User: A proline sits in a loop of my target, the MetA-pathway of phenol degradation protein from Gammaproteobacteria. What does a nanobody need to bind the surface around it?

Target: MRKTALYSAIVVAGVSVSSGALASEWKYTLGTDISSGDYGDSAETEIVSTPFTASYSPSDKWTFKASMPFVQIEGPGGVVPGGDGGVVVGRGNGNGLGNGGQQTQETEIYSESGLGDLWLTGTYSLEPVAERWFFDLSAKYKVPTADEEKGLGTGEADYSLQAEVFTVAGNFTPFATVARKFKGDLPESEIKDVWYMSVGSGYTLTENNSVGLSLDYQQATTDTSDPSTELFGYFNHKLNNQWSAMAYAYMGLADGSPDQGFGFQLSYRPGN

Starting nanobody: EVQLVESGGGLVQAGGSLRLSCVASGIGASTEFMAWYRQPPGNERDWVATIYKSFTYYADSVKGRFTVSRDNAKNTLYLQMNSLEPEDTATYYCWDAFLNIWGQGTLVTVSS

This is the structural model for those sequences.
Amino acid sequence: MRKTALYSAIVVAGVSVSSGALASEWKYTLGTDISSGDYGDSAETEIVSTPFTASYSPSDKWTFKASMPFVQIEGPGGVVPGGDGGVVVGRGNGNGLGNGGQQTQETEIYSESGLGDLWLTGTYSLEPVAERWFFDLSAKYKVPTADEEKGLGTGEADYSLQAEVFTVAGNFTPFATVARKFKGDLPESEIKDVWYMSVGSGYTLTENNSVGLSLDYQQATTDTSDPSTELFGYFNHKLNNQWSAMAYAYMGLADGSPDQGFGFQLSYRPGN
Amino acid sequence: EVQLVESGGGLVQAGGSLRLSCVASGIGASTEFMAWYRQPPGNERDWVATIYKSFTYYADSVKGRFTVSRDNAKNTLYLQMNSLEPEDTATYYCWDAFLNIWGQGTLVTVSS
């Protein structure tokens, strides 16, 4: 399963470097992400995720986030990567199809929607190395709030540890991310802990506009799925000192079947 | 357009103090990642100090004498210069690292 876990990581990783948090501030983000892919199956899975995120930085060193998505999924069921590094499963407690197997029956298409899992993130900004390399360490925790019986989540907690580094070279802001993601298991499927890696750069076009690209990799989440490799691109626009917007798109590179997605975010910083 | 405007330069006797200001104005202005540079007469522009979030860094020649700080409410970067020496005579510039833009500079002259 190649797209949902990578899509989750891309959304989180790609935004944090370019905007820079100010001390003692709140930030609220409403986004939507639309993705589709076959994930090695004969039918497409379509996922629309609409997260709301509240971010609080009590100082220049600490940032805390809480994110709750509303998720809409349509597809043949089975275990697919969920938003923000989770796993989305079909009906019947995450083992996928409702008809007792795929060997002799036509694939059914299921549609489910509901609130997803709550994600909590803590980030600490380290003292820069050699006065030019800037590191952030993060821990993320998935509270299993999604309706497991609808297949919107696994019912298990997940967590991850992440390190990100960036620097500035003229208009470029090169960055790299590595994370270890620890996933809860399903009763009928083995979900593996995985490594995630991303490298890329932002580029400042004007004082209000920036773009960026990254190449993102994640190990397979199950023995029967493939690792994912994706190209991620974004455009960020500051409307004023309080409002900013981002549009992005991504595509899979690791399989002959194209998987792709795009999304938008609108962010608000009160007090500016 | 984001503009950086330095002020606070002038003539001061050796051992004296000055405080420079750099006001960042315009849509997109920020003081999150900024630096001070200086250009002595007839010489290249030299790095003086950097601020990123709450982290500060100084060139060896100014450590202990200069302090960089900011006021986020005013979008203003400061350079407090104490124990000034004639070698500190230069035009001082602020620089925004994310936008890669420079101010116009403010002249500091330290007399012996």

Expert: That is target Pro128. Every structure and binding outcome here is predicted, and none comes from measurement. Each round mutates the parent, the best nanobody so far.

User: Round one changes isoleucine 27 to glutamine, glutamate 32 to tyrosine, phenylalanine 55 to leucine and leucine 99 to asparagine. What happens?

Expert: On the target, these residues touch, respectively, Asn240, the Ala21 backbone, Lys61 plus Leu126 through Pro128, and Glu207. The variant is a far poorer predicted binder. It has no reliable pose, and no single mutation can be blamed.

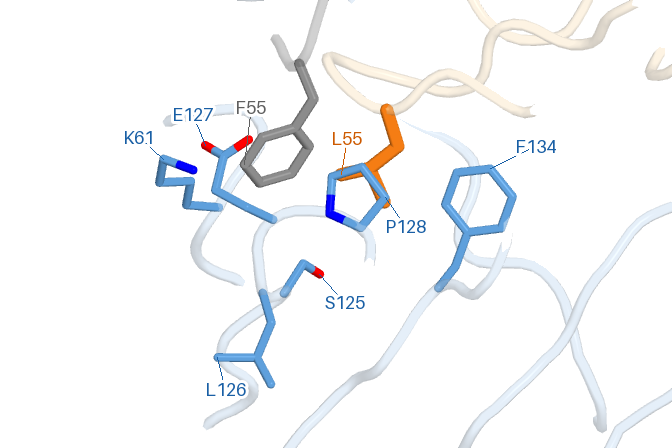
Phenylalanine 55 to leucine near target Lys61 and Pro128, with the old side chain gray, the new orange and target residues blue. These views use one predicted model apiece and draw its polar contacts as dashes; the description keeps to bonds found in a majority of the models.

User: What about isoleucine 27 to threonine, tyrosine 52 to leucine, lysine 53 to glutamine and tyrosine 57 to arginine?

Expert: Ile27 meets target Asn240. In CDR2, Tyr52 lies against target Phe134 and Phe166, Lys53 touches target Asp60 and hydrogen-bonds to Ser125, and Tyr57 covers target Pro128 and Glu131. The set is predicted to be severely damaging. Its placement is uncertain, perhaps because two packing rings disappear together.

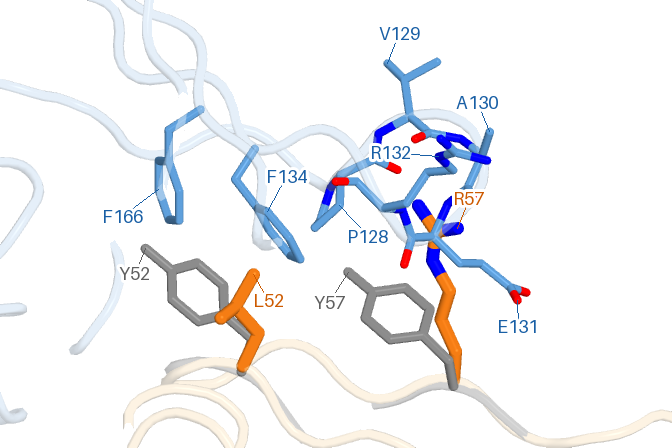
Tyrosine 57 to arginine and tyrosine 52 to leucine, overlaid on the parent's pose near target Pro128 and Phe134.

User: And tyrosine 57 to phenylalanine alone?

Expert: This removes the hydroxyl from the ring against target Pro128 and Glu131. It is predicted to boost binding, and the variant becomes the parent. Phe57 keeps both contacts, suggesting the hydroxyl is dispensable. A like-charge approach between binder Glu1 and target Glu207 also disappears, which may help.

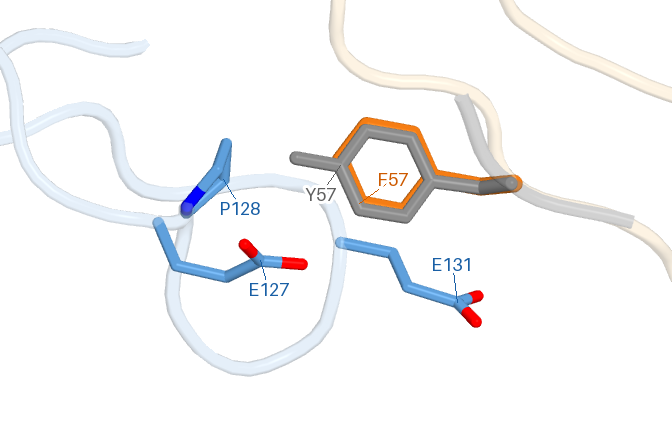
Tyrosine 57 to phenylalanine beside target Glu127, Pro128 and Glu131.

User: How does tyrosine 52 to methionine fare?

Expert: Tyr52 rests on target Phe134 and Phe166. The variant is predicted to bind far more weakly, with no dependable pose. Methionine is hydrophobic, but its flexible chain probably cannot replace a flat ring among aromatic neighbours.

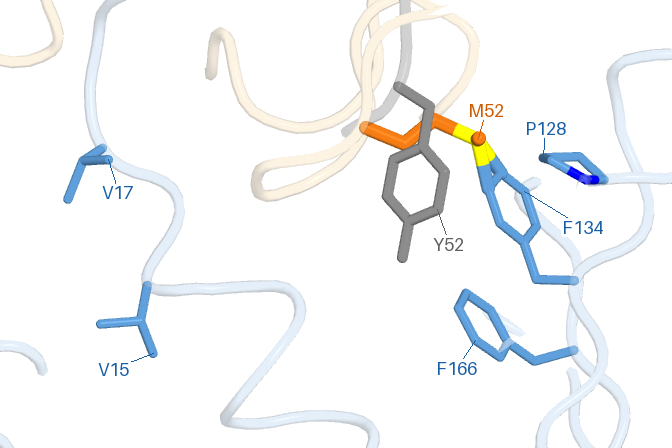
Tyrosine 52 to methionine beside target Phe134 and Phe166.

User: Alanine 97 to tryptophan?

Expert: Ala97, in CDR3, only grazes target Val168 and Gly170. Tryptophan underperforms badly in silico. The complex cannot be placed reliably, possibly because there is no room for so large a ring.

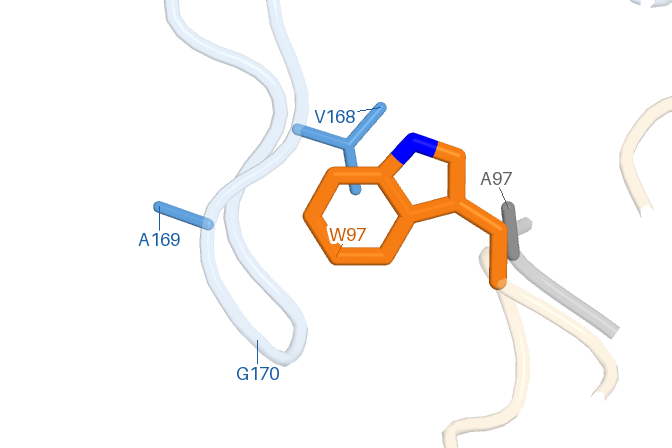
Alanine 97 to tryptophan near target Val168 and Gly170.

User: Suppose we combine isoleucine 27 to asparagine, glutamate 32 to leucine, phenylalanine 55 to glutamine and phenylalanine 57 to arginine.

Expert: In this parent, Ile27 touches target Asn240, Glu32 merely brushes target Ser18 through Gly20, and both phenylalanines lie on the Pro128 loop. The combination is predicted to diminish binding sharply. No trustworthy pose emerges. Trading rings for polar chains may cost packing, though the effects cannot be separated.

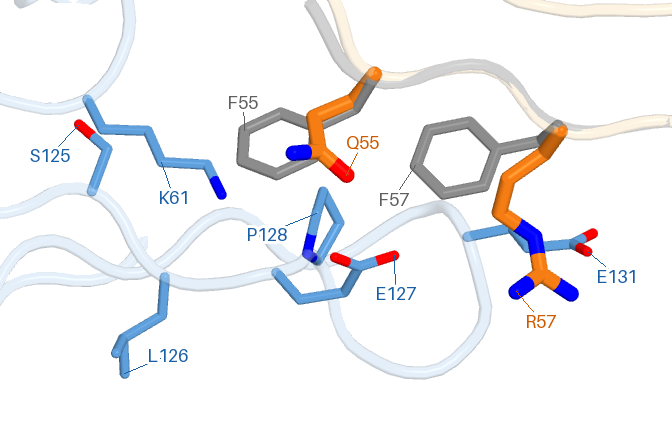
Phenylalanine 55 to glutamine and phenylalanine 57 to arginine, overlaid on the parent's pose near target Leu126 and Pro128.

User: What does serine 54 to isoleucine do?

Expert: Ser54 sits against target Asp60 and hydrogen-bonds to it through the binder's backbone. Isoleucine is predicted to be highly damaging, leaving the pose unresolved. A branched, greasy side chain may crowd this close polar contact.

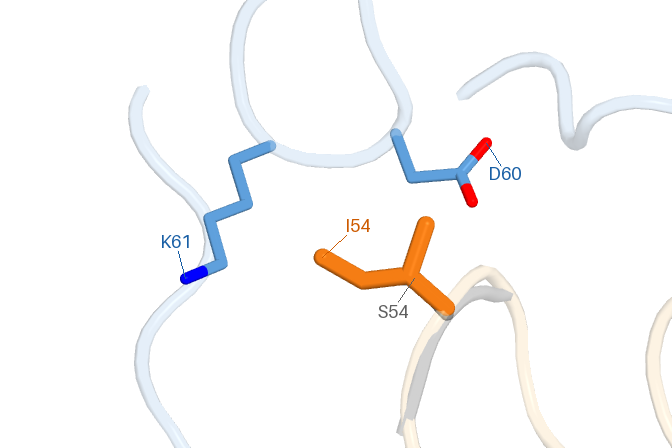
Serine 54 to isoleucine, overlaid on the parent's pose near target Asp60 and Lys61.

User: And phenylalanine 33 to proline?

Expert: Phe33, in CDR1, presses against target Phe134 and Val168. The variant is a much poorer predicted binder and has no clear placement. Proline removes both the aromatic ring and a backbone hydrogen-bond donor, so packing and local shape could each suffer.

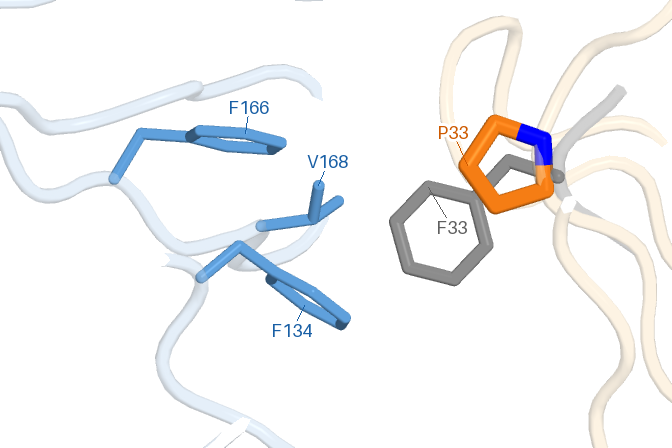
Phenylalanine 33 to proline, overlaid on the parent's pose near target Phe134, Phe166 and Val168.

User: What about phenylalanine 57 to arginine by itself?

Expert: Phe57 covers target Pro128 and Glu131. With arginine, the nanobody is predicted to bind more weakly. Arg57 hydrogen-bonds to the Pro128 backbone and binder Arg70 gains a salt bridge to target Asp60, but hydrogen bonds to target Glu207 and Asn241 vanish. Nonpolar packing seems to suit this spot better than positive charge, despite the nearby glutamates.

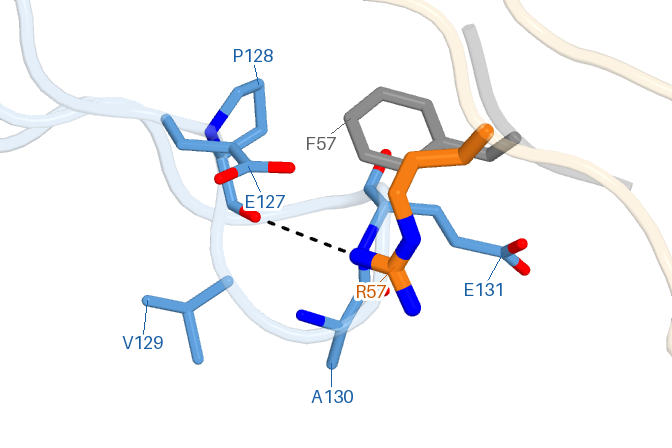
Phenylalanine 57 to arginine beside target Glu127, Pro128 and Glu131.

User: How about glycine 28 to serine, serine 54 to glycine, phenylalanine 55 to tryptophan and alanine 97 to glycine?

Expert: The backbones of Gly28 and Ser54 bond to target Asn241 and Asp60, respectively. Phe55 contacts target Lys61 and Leu126 through Pro128, while Ala97 skims target Val168 and Gly170. The set is predicted to be advantageous, and all four mutations join Phe57 in the parent.

Ser28 now hydrogen-bonds to target Asn208 and the Glu207 backbone. Trp55 keeps the old packing and bonds to the target Leu126 backbone, presumably through the ring NH that phenylalanine lacks. Gly54 retains its backbone bond, Gly97 makes little contact, and binder Arg70 pairs with target Asp60. The added bonds plausibly help, but the credit belongs to the group.

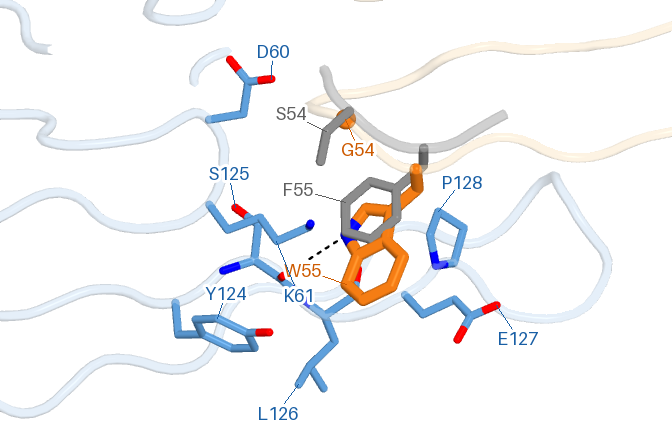
Phenylalanine 55 to tryptophan and serine 54 to glycine near target Asp60, Lys61 and Leu126.

User: What follows from isoleucine 27 to valine, serine 28 to threonine, tyrosine 52 to serine and tryptophan 55 to phenylalanine?

Expert: Their target partners are, in order, Asn240, Glu207 with Asn208, Phe134 with Phe166, and Lys61 with the Pro128 loop. This variant greatly underperforms the parent in silico and yields no convincing pose. Losing the Tyr52 ring could be enough, judging by the methionine round.

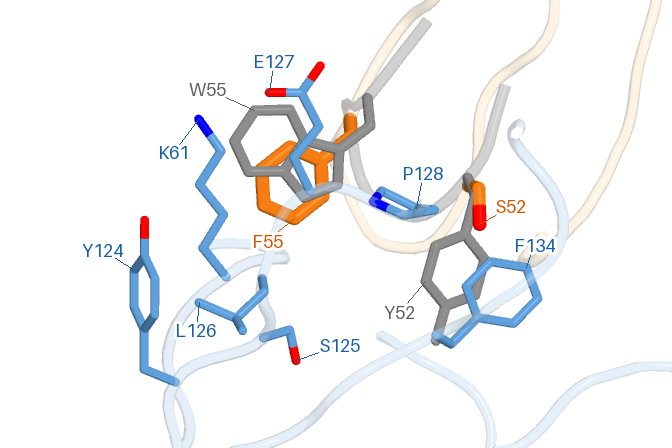
Tryptophan 55 to phenylalanine and tyrosine 52 to serine near target Leu126, Pro128 and Phe134.

User: And tyrosine 52 to methionine, tryptophan 55 to methionine, leucine 99 to phenylalanine and asparagine 100 to glutamate?

Expert: The two rings have the partners just described. Leu99 meets target Glu207, and Asn100 touches target Gly170 and hydrogen-bonds to Asn171. Predicted binding is far weaker, with the pose in doubt. Met52 is already damaging alone in the predictions, so this says little about the other three.

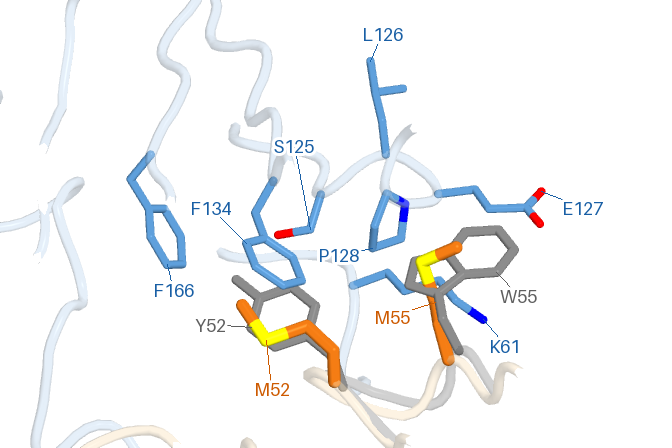
Tryptophan 55 and tyrosine 52, each to methionine, overlaid on the parent's pose near target Pro128, Phe134 and Phe166.

User: Glutamate 32 to arginine?

Expert: Glu32 lightly brushes target Ser16 and Ser18 through Gly20. Reversing its charge is predicted to diminish binding greatly. Arg32 bonds to the target Ser18 backbone, but Ile27 loses target Asn240 and Ser28 loses target Glu207. One new bond apparently comes at the price of unseating the rest of CDR1.

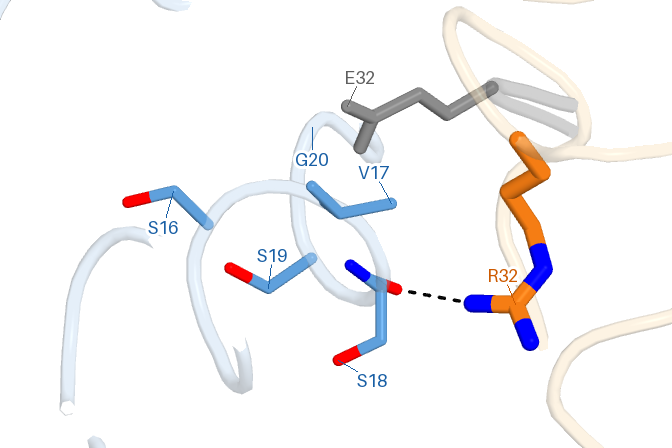
Glutamate 32 to arginine beside target Ser16 through Gly20.

User: What about glycine 54 to isoleucine?

Expert: Gly54 makes a backbone hydrogen bond to target Asp60. Isoleucine gives a far poorer predicted binder that cannot be positioned reliably. Since serine and glycine both fit here, bulk is the likely problem.

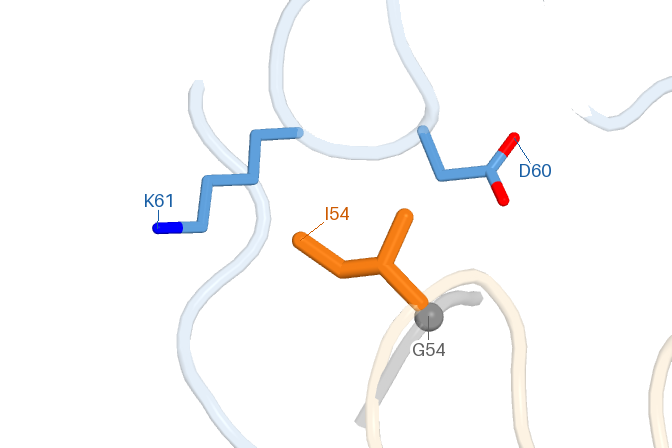
Glycine 54 to isoleucine beside target Asp60 and Lys61.

User: And phenylalanine 57 to isoleucine?

Expert: Phe57 now lies against target Glu127, Pro128 and Glu131. The variant is predicted to bind much more tightly and becomes the parent. Ile57 keeps the first two contacts and drops the third. A compact hydrophobic group may fit the proline more snugly, though the contacts alone do not explain so large a gain.

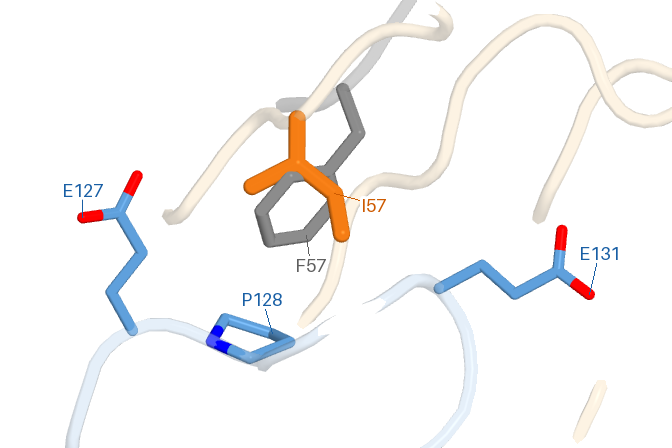
Phenylalanine 57 to isoleucine beside target Glu127, Pro128 and Glu131.

User: Which design is best overall?

Expert: This one, which far outperforms the start in silico. It carries Ser28, Gly54, Trp55, Ile57 and Gly97: EVQLVESGGGLVQAGGSLRLSCVASGISASTEFMAWYRQPPGNERDWVATIYKGWTIYADSVKGRFTVSRDNAKNTLYLQMNSLEPEDTATYYCWDGFLNIWGQGTLVTVSS

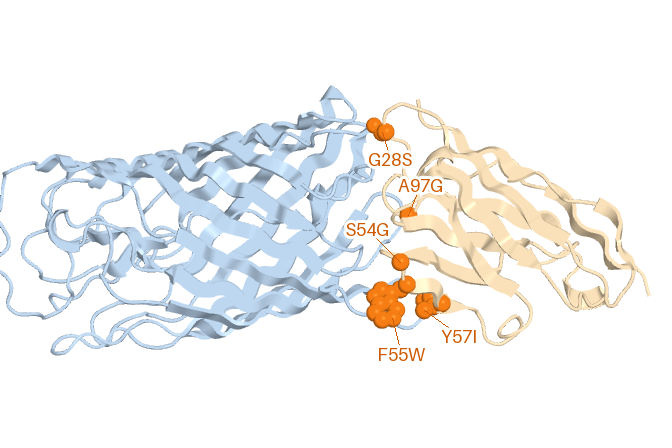
The final complex, with the target pale blue, the binder pale orange and side chains that differ from the start as orange spheres.

User: So what does this target want from a binder?

Expert: The predictions favor an aromatic core, with binder Phe33, Tyr52 and Phe98 on the patch formed by target Phe134, Phe166 and Val168. Along the Pro128 loop, they favor a nonpolar residue at binder position 57, with isoleucine the best tried, beside Trp55, whose support comes only from combined mutations.

Around that core, binder Lys53 and Arg70 engage target Asp60, Ile27 rests on target Asn240, Ser28 bonds to target Glu207 and Asn208, and Asn100 bonds to target Asn171. Like Phe98, none of these is tested alone.

The predictions also favor keeping binder positions 54 and 97 small, and avoiding arginine at 32 or 57, proline at 33 and loss of the ring at 52.